Scientist: The target is a STAS domain-containing protein from Hymenobacter, with this sequence: MASMLDVYREILPDSYLLILTDVPNAPENEVLRRALHRAGTSGKASVWVDCSQLPKLPAAALQLLGAYYETLQHRHIHLVLCHLTDELREAIEALPGTQRPPVVATLLEAACYCRSQRGGVRRTTAIAA

The starting minibinder is: SLREKAREEAKKLLRERGYNPDDFNIEISSAKLSDDEIMYMAMARPKDGKPYRRLKIFEISLN

Co-folded model of the target and the binder:
């Protein structure tokens, strides 16, 4: 099975959604890097990264997400990951604290998390669908 | 029901974007944002055979 990371985007009123997909051939950190840059310069308050279409995420892409999360945080832009496998969640949790994006289960929870952040810093409660 | 109303609103939004809602499987999920507000999220996935149709997502508030 050939693996390539591609990125689809959906623009929401307050968020920029990136959907990562497993399509032909790696090693495409450049595709993800360009997508993150566009998301970060979009003027949206948050970036959501949906990993539901990925069986695996290359280590380089993981490092890129962590580094970009840190960059966006300095600019007060939220980056949230969702639909991670347990393996990927553990990999995210192992990143340095400044490079560890918040992880939620679903896109609905990403929306709720980002709404809870608009008034200030708050702890997020999981929300059932 | 409000869920049924959210589904109809999602179909309306699909039509406004130029799509036929019958080409999609639409899933509705919801979260209570306050005592008087429920957010619905509609996720519309194209049915088989349409490689350039992508997931469409709508945030829907029914007051």
């Amino acid at each position: 099975m050939a693996s390539m990371l591609d990125v689809y985007r959906e623009i929401l009123p307050d968020s920029y959604l990136l959907i990562l997909t497993d399509v032909p051939n790696a090693p495409e950190n450049e595709v993800l890097r360009r997508a993150l840059h566009r998301a970060g310069t979009s003027g949206k308050a948050s970036v959501w990264v949906d990993c539901s279409q990925l069986p695996k995420l290359p280590a380089a892409a993981l490092q890129l997400l962590g580094a970009y999360y840190e960059t966006l945080q300095h600019r007060h832009i939220h980056l949230v990951l969702c639909h991670l496998t347990d393996e990927l969640r553990e990999a995210i949790e192992a990143l340095p604290g400044t490079q560890r994006p918040p992880v939620v289960a679903t896109l609905l929870e990403a929306a709720c998390y980002c709404r809870s952040q608009r008034g200030g810093v708050r702890r997020t409660t999981a929300i059932a669908a | 029901s409000l869920r049924e109303k959210a589904r109809e609103e999602a179909k309306k939004l699909l039509r406004e974007r130029g799509y036929n809602p019958d080409d999609f499987n639409i899933e509705i999920s919801s979260a209570k944002l306050s005592d008087d507000e429920i957010m619905y999220m509609a996720m519309a996935r194209p049915k088989d055979g349409k490689p350039y149709r992508r997931l469409k997502i709508f945030e829907i508030s029914l007051n």

All structures and binding outcomes here are computed predictions, not measurements.

What does p.Ser29Leu/p.Ser30Met in the binder do to predicted affinity?

Colleague: It reduces predicted affinity, so the starting sequence remains the working design. Both serines lie in the binder's first strand and graze target Leu108. With the larger hydrophobic side chains, no reliable binding arrangement emerges, and neither substitution can be singled out.

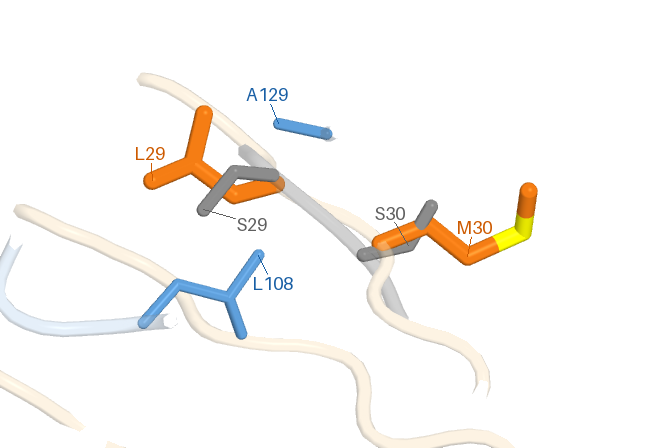
Substitutions p.Ser29Leu/p.Ser30Met laid onto the earlier pose near target Leu108 and Ala129, with old side chains gray, new ones orange and target residues blue. Each close-up shows one of several predicted models, with close polar atoms joined by dashes; the text follows the consensus of the predictions, so the two can differ.

Scientist: Can p.Met43Ala/p.Glu59Pro be regarded as beneficial?

Colleague: No, it is predicted to be detrimental. Binder Met43, in the second strand, rests against target Leu107, while binder Glu59, in the third, skims target Leu12, Trp48 and Ala111. The candidate cannot be placed with confidence. Alanine removes packing surface and proline disrupts strands, so either could be responsible.

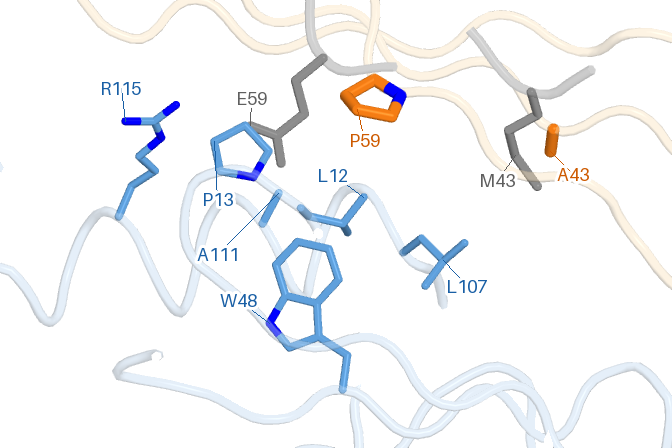
Substitutions p.Met43Ala/p.Glu59Pro with target Leu12, Trp48, Leu107 and Ala111.

Scientist: Is predicted binding lost with p.Ser30Val?

Colleague: No, it is preserved in the model. Valine brushes target Leu108 as serine does, a faint contact with target Ala128 disappears, and binder Met39 gains packing against target Arg115. With no clear advantage, the substitution is not kept.

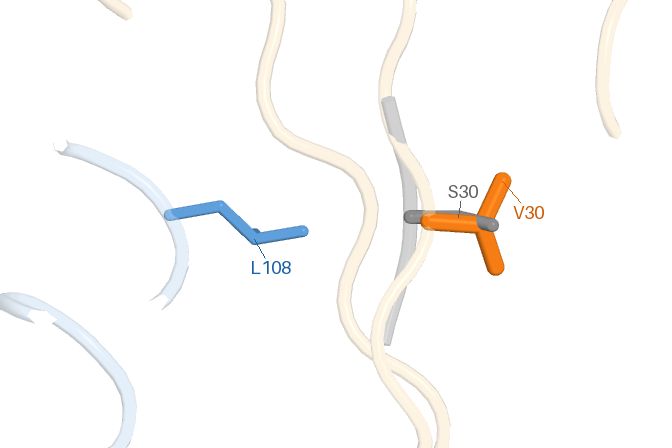
Substitution p.Ser30Val beside target Leu108.

Scientist: Would p.Ile57Glu likely compromise the binder's hold?

Colleague: Yes, the hold is expected to weaken. Binder Ile57, in the third strand, lies against target Leu12 and Leu17, and glutamate leaves no convincing pose. These leucines probably make poor neighbours for a charge that would otherwise be surrounded by water.

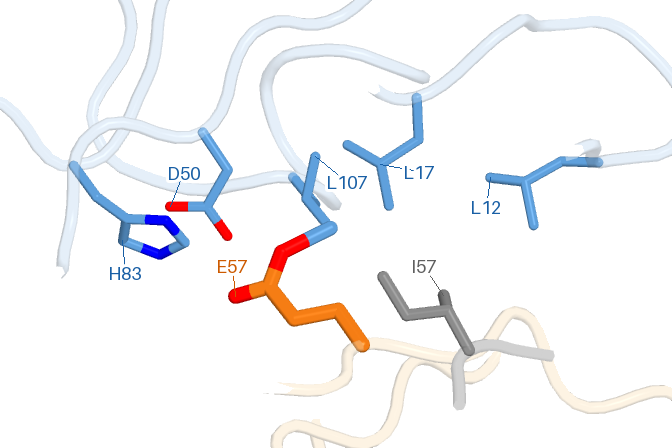
Substitution p.Ile57Glu among target Leu12, Leu17, Asp50, His83 and Leu107.

Scientist: Is the p.Met43Val candidate predicted to bind more strongly?

Colleague: Yes, its computed binding is stronger, and it becomes the working design. The shorter valine only grazes target Leu107, where methionine packs, but the binder shifts and its Met39 meets target Arg115. Valine's preference for strands, or the new seating, may outweigh the reduced local contact.

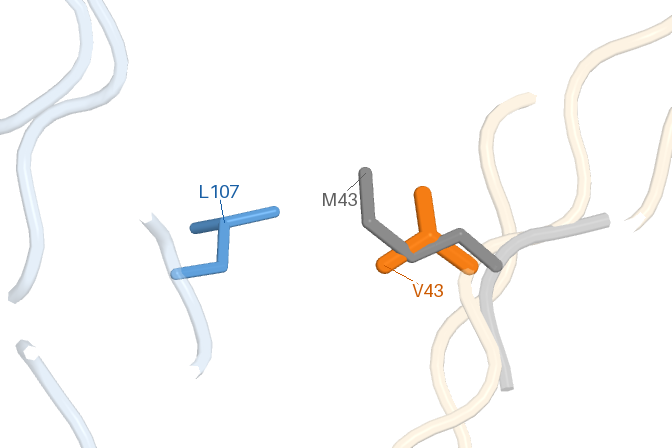
Substitution p.Met43Val beside target Leu107.

Scientist: What does p.Leu55Val/p.Glu59Val do to modelled affinity?

Colleague: Modelled affinity falls sharply. In the working design's third strand, Leu55 packs against target Ile19, and binder Glu59 now forms a salt bridge with target Arg115. The candidate has no dependable pose. Shortening one side chain and removing the other's charge may both contribute.

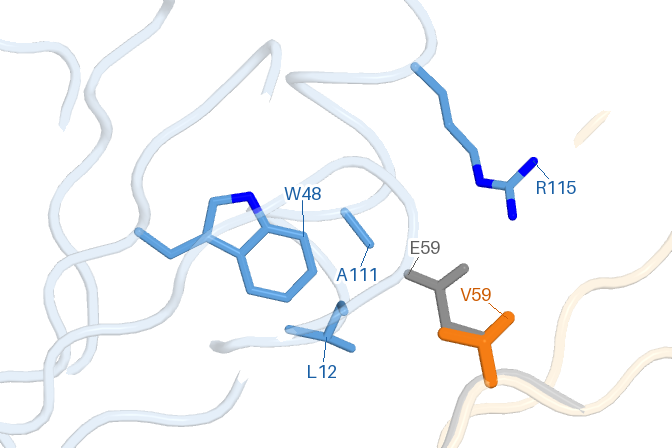
Substitution p.Glu59Val laid onto the earlier pose, with target Leu12, Trp48, Ala111 and Arg115.

Scientist: Is p.Arg45His/p.Arg53Thr beneficial for engaging the target?

Colleague: No, the prediction is unfavorable. Binder position 45, in the second strand, has no lasting contact either way. In the third, Arg53 leans on target Tyr8, whereas threonine just reaches target Gln53. The binder moves, and its Tyr52 loses packing on that glutamine. Binder Arg54 takes over at target Tyr8 and binder Glu37 pairs with target Arg115, apparently without making up the difference.

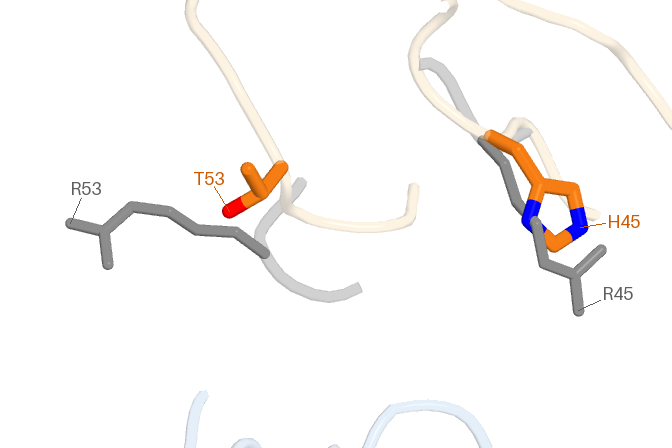
Substitutions p.Arg45His/p.Arg53Thr, with the old binder laid onto the new pose.

Scientist: Is binding lost in the model with p.Asp36Ser/p.Leu55Val?

Colleague: Yes, predicted binding declines. Binder loop position 36 makes no consistent contact before or after. At binder position 55, leucine's packing on target Ile19 gives way to glancing contacts with target Glu10 and Ile19. The pose shifts, joining binder Glu37 to target Arg115 but parting binder Tyr52 from target Gln53. The reduced packing may explain the decline.

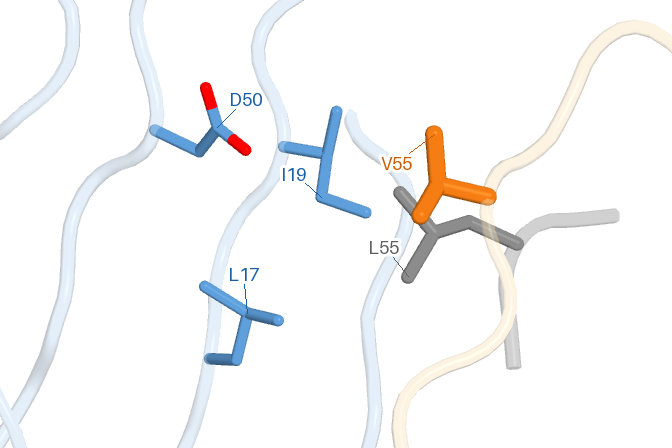
Substitution p.Leu55Val with target Leu17, Ile19 and Asp50.

Scientist: Would p.Ser30Glu/p.Met41Leu likely compromise the hold?

Colleague: Unlikely; the predicted hold stays about the same. Binder position 30 still skims target Leu108. In the second strand, Leu41 retains methionine's packing on target Leu107 and Leu108 but not Trp48, while binder Ile57 picks up target Glu10. Leucine seems an adequate hydrophobic replacement, though neither substitution is carried forward.

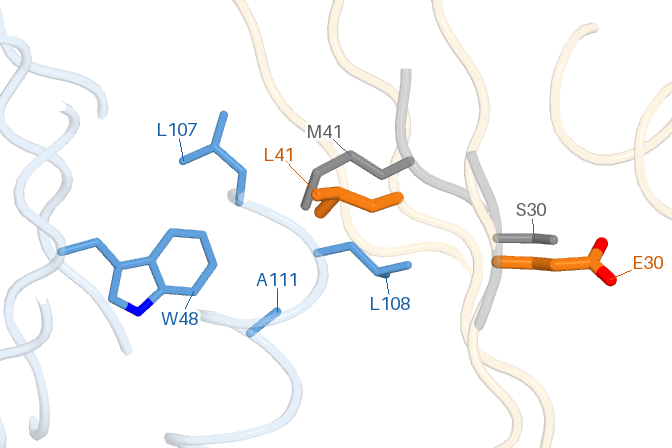
Substitutions p.Ser30Glu/p.Met41Leu with target Trp48, Leu107, Leu108 and Ala111.

Scientist: Is the p.Met39Asp/p.Ile57Glu candidate predicted to bind more strongly?

Colleague: No, it is predicted to bind far more weakly. Binder Met39, in the second strand, covers target Ala111 and Arg115, and binder Ile57 sits among target Leu12, Leu17 and Leu107. With acids at both positions, no credible complex forms in the model. Burying charge is the likely cost, consistent with the earlier result for p.Ile57Glu alone.

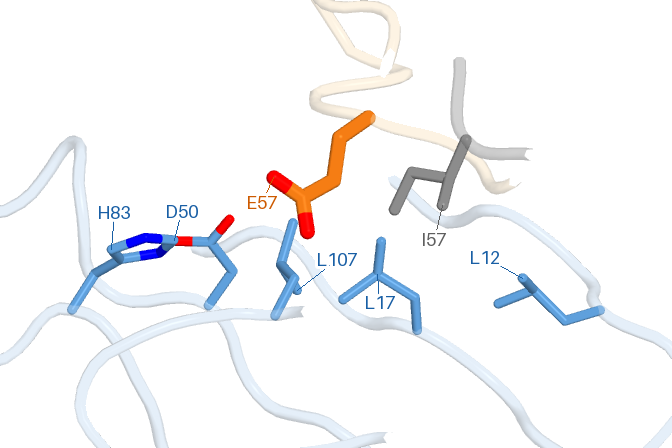
Substitution p.Ile57Glu laid onto the earlier pose, with target Leu12, Leu17 and Leu107.

Scientist: What does p.Met39Trp/p.Arg53Phe do to computed affinity?

Colleague: It greatly reduces computed affinity. Binder Met39 packs against target Ala111 and Arg115, and binder Arg53 against target Tyr8, but the aromatic replacements yield no trustworthy placement. Rigid rings may fit poorly where flexible chains adapt, although their separate effects are unknown.

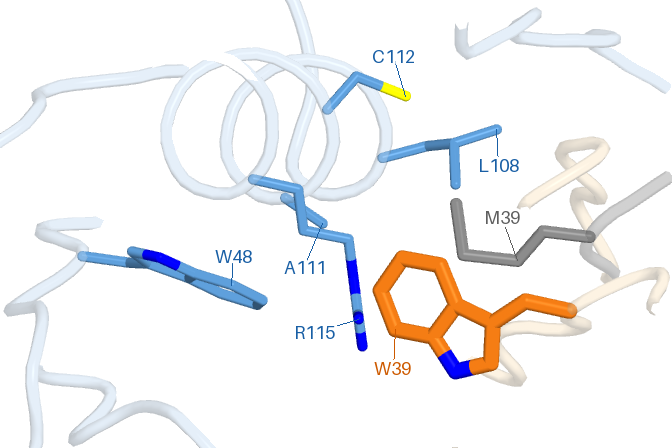
Substitution p.Met39Trp with target Trp48, Leu108, Ala111, Cys112 and Arg115.

Scientist: Can p.Tyr19Lys/p.Glu27Asp be regarded as beneficial?

Colleague: Yes, it is predicted to help, and both substitutions join the working design. Neither binder position, 19 in a loop or 27 in the first strand, touches the target steadily before or after. Elsewhere, binder Ile57 loses its packing on target Leu17. The contacts do not explain this gain.

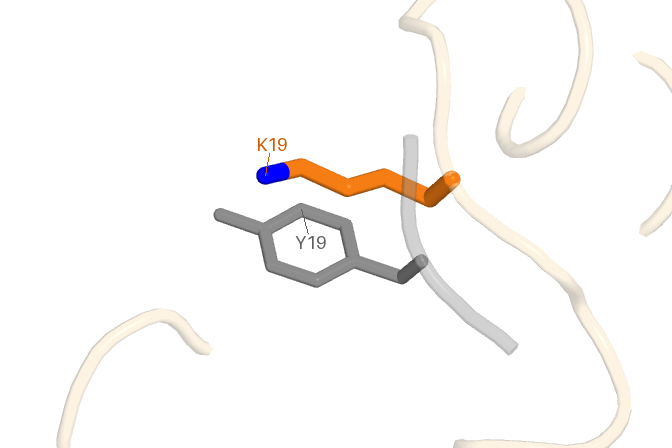
Substitution p.Tyr19Lys in the binder.

Scientist: Is predicted binding lost with p.Arg54Ile/p.Leu55Val?

Colleague: No, modelled binding improves, and both are carried forward. In the third strand, Ile54 brushes target Glu10, whereas arginine has no stable contact. Binder Val55 trades leucine's packing on target Ile19 for packing on target Glu10 and Leu12, plus a backbone hydrogen bond to that glutamate. As the binder resettles, its Glu37 pairs with target Arg115, and its Met39 and Val43 meet target Leu108 and Leu107, respectively. Binder Tyr52 leaves target Ile19, Thr21 and Gln53. Since p.Leu55Val also appears in candidates that fare worse, its value may depend on the accompanying residues.

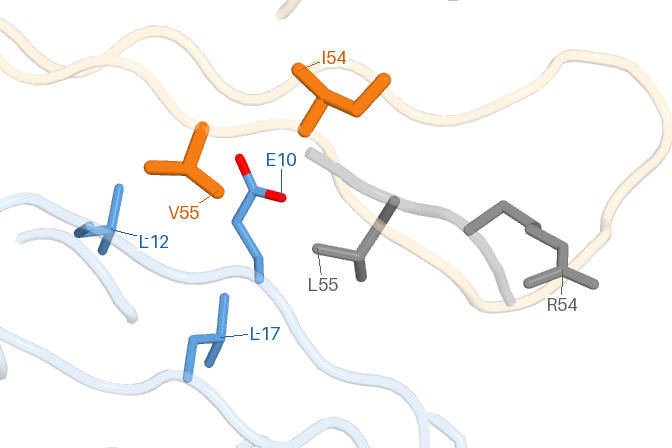
Substitutions p.Arg54Ile/p.Leu55Val near target Glu10, Leu12 and Leu17, with the old binder laid onto the new pose.

Scientist: Would p.Lys5Ala/p.Val55Glu likely compromise the hold?

Colleague: Yes, severely, according to the prediction. In the binder's first helix, Ala5 lacks lysine's faint contact with target Ala129. Binder Glu55 only grazes target Glu10, without valine's packing or backbone hydrogen bond, and the two acids may repel. In the shifted pose, binder Ile54 gains target Ile19, but binder Arg17 loses its salt bridge to target Glu10, and binder Met39 and Val43 stop packing on target Leu108 and Leu107.

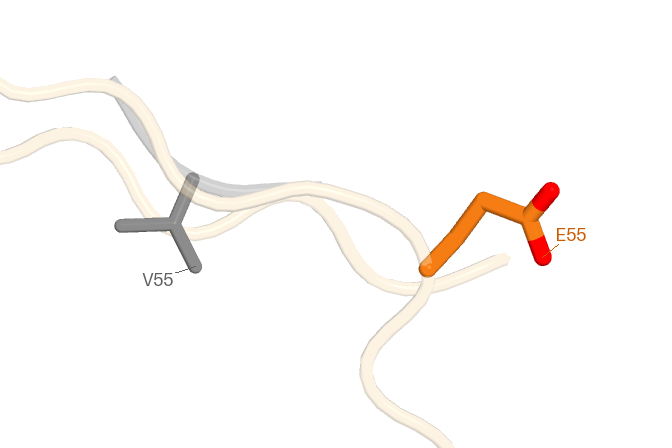
Substitution p.Val55Glu, with the old binder laid onto the new pose.

Scientist: Is the p.Pro51Glu/p.Val55Tyr candidate predicted to bind more strongly?

Colleague: No, its expected binding is much weaker. Binder Pro51, in a loop, nestles against target Tyr8, Thr21 and Gln53, while binder Val55 fits against target Glu10 and Leu12. The candidate's placement is uncertain. Glutamate may loosen the loop, and tyrosine may crowd the strand away from its hydrogen bond.

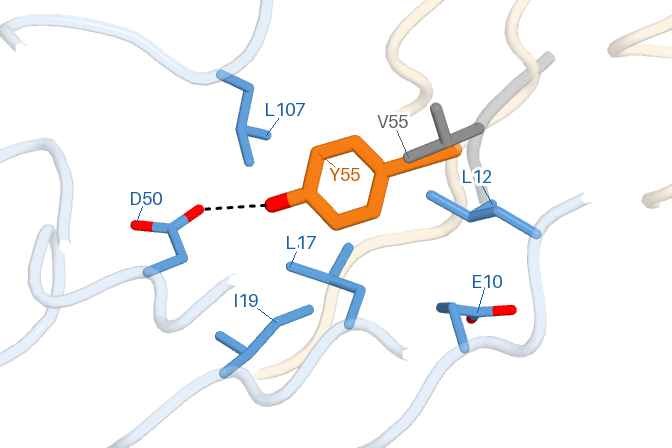
Substitution p.Val55Tyr with target Glu10, Leu12, Leu17 and Ile19.

Scientist: What does p.Glu59Asp do to predicted affinity?

Colleague: It leaves predicted affinity about the same, and is not kept. The shorter acid preserves the salt bridge to target Arg115, suggesting that the exact length matters little. Binder Met39 swaps target Leu108 for Cys112, and binder Glu37 loses its own bridge to target Arg115.

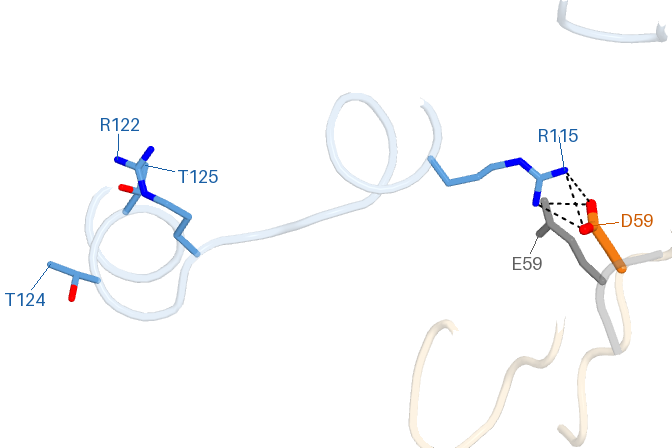
Substitution p.Glu59Asp with target Arg115, Arg122, Thr124 and Thr125.

Scientist: Is p.Arg17Tyr/p.Phe58Met beneficial for engaging the target?

Colleague: No, it is computed to be detrimental. In the binder's first helix, Tyr17 replaces arginine's salt bridge to target Glu10 with a hydrogen bond and packing. In the third strand, Met58 lacks phenylalanine's contact with target Ile127. Binder Val55 also loses its hydrogen bond and packing with target Glu10. Any of these losses could matter.

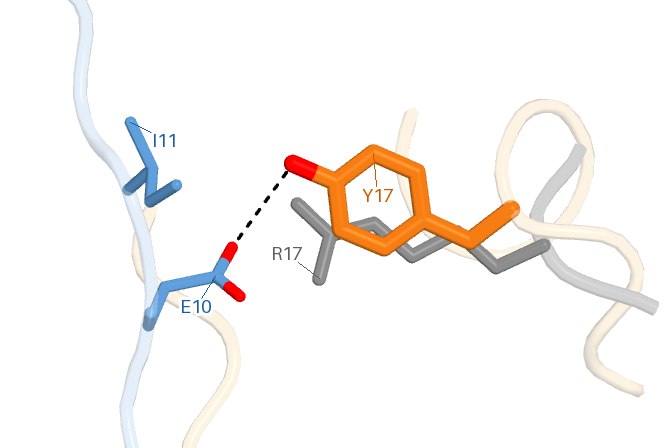
Substitution p.Arg17Tyr beside target Glu10 and Ile11.

Scientist: Is modelled binding lost with p.Phe58Tyr/p.Glu59Val?

Colleague: Yes, predicted binding declines steeply. Binder Tyr58 does not maintain phenylalanine's packing on target Ile127. Binder Val59 lies against target Arg115 but cannot form glutamate's salt bridge. Both candidates containing p.Glu59Val fare much worse, which suggests the charge matters, although neither isolates it.

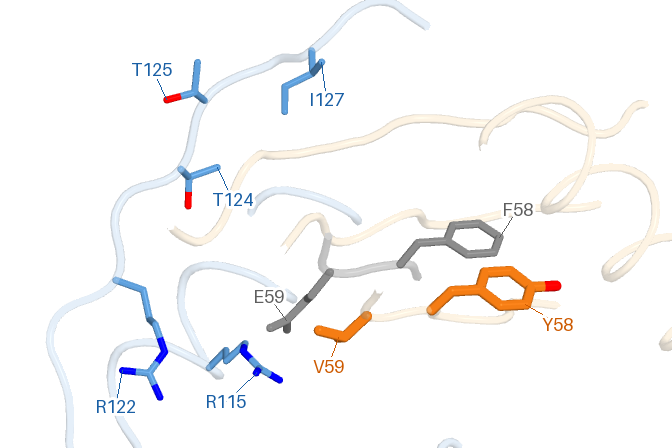
Substitutions p.Phe58Tyr/p.Glu59Val with target Arg115, Arg122, Thr125 and Ile127.

Scientist: Which design comes out best overall?

Colleague: The one carrying p.Tyr19Lys/p.Glu27Asp/p.Met43Val/p.Arg54Ile/p.Leu55Val. It is predicted to bind far better than the start, with a confidently modelled interface. Its sequence is: SLREKAREEAKKLLRERGKNPDDFNIDISSAKLSDDEIMYMAVARPKDGKPYRIVKIFEISLN

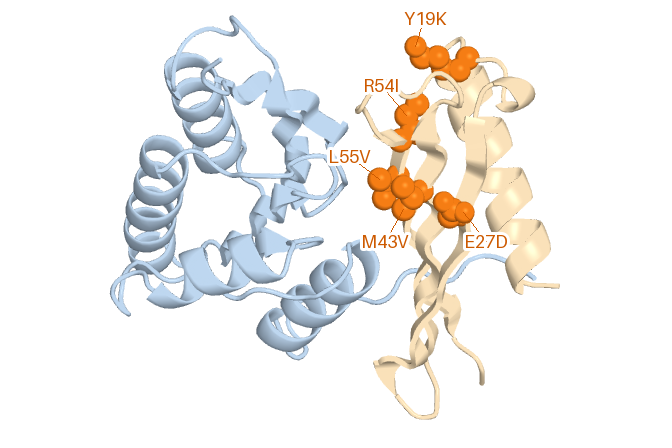
The final complex, with the target pale blue, the binder pale orange and side chains that differ from the start as orange spheres.

Scientist: What does this target want from a binder?

Colleague: The predictions favor a hydrophobic strand face with moderately sized side chains. Binder Ala31, Met39, Met41, Val43 and Ile57 cover the patch formed by target Trp48, Leu107, Leu108 and Ala111, and leucine appears tolerable at binder position 41. Binder Val55, accompanied by Ile54, packs against target Glu10 and Leu12 and hydrogen-bonds to that glutamate through its backbone.

Around this face, the models favor complementary charges: binder Arg17 for target Glu10, and either acid at binder position 59 for target Arg115. Binder Leu33 and Glu37 also meet that arginine, though the Glu37 bridge seems dispensable. Further packing comes from binder Pro51 and Tyr52 around target Tyr8, binder Arg53 on target Ile19, and binder Phe58 on target Ile127.

The clearest thing to avoid is an acid at binder position 57. With less certainty, because the substitutions come in pairs, the predictions also disfavor acids or large rings at binder positions 39 and 55, valine or proline at 59, and replacing the binder's Arg17, Pro51, Arg53 or Phe58.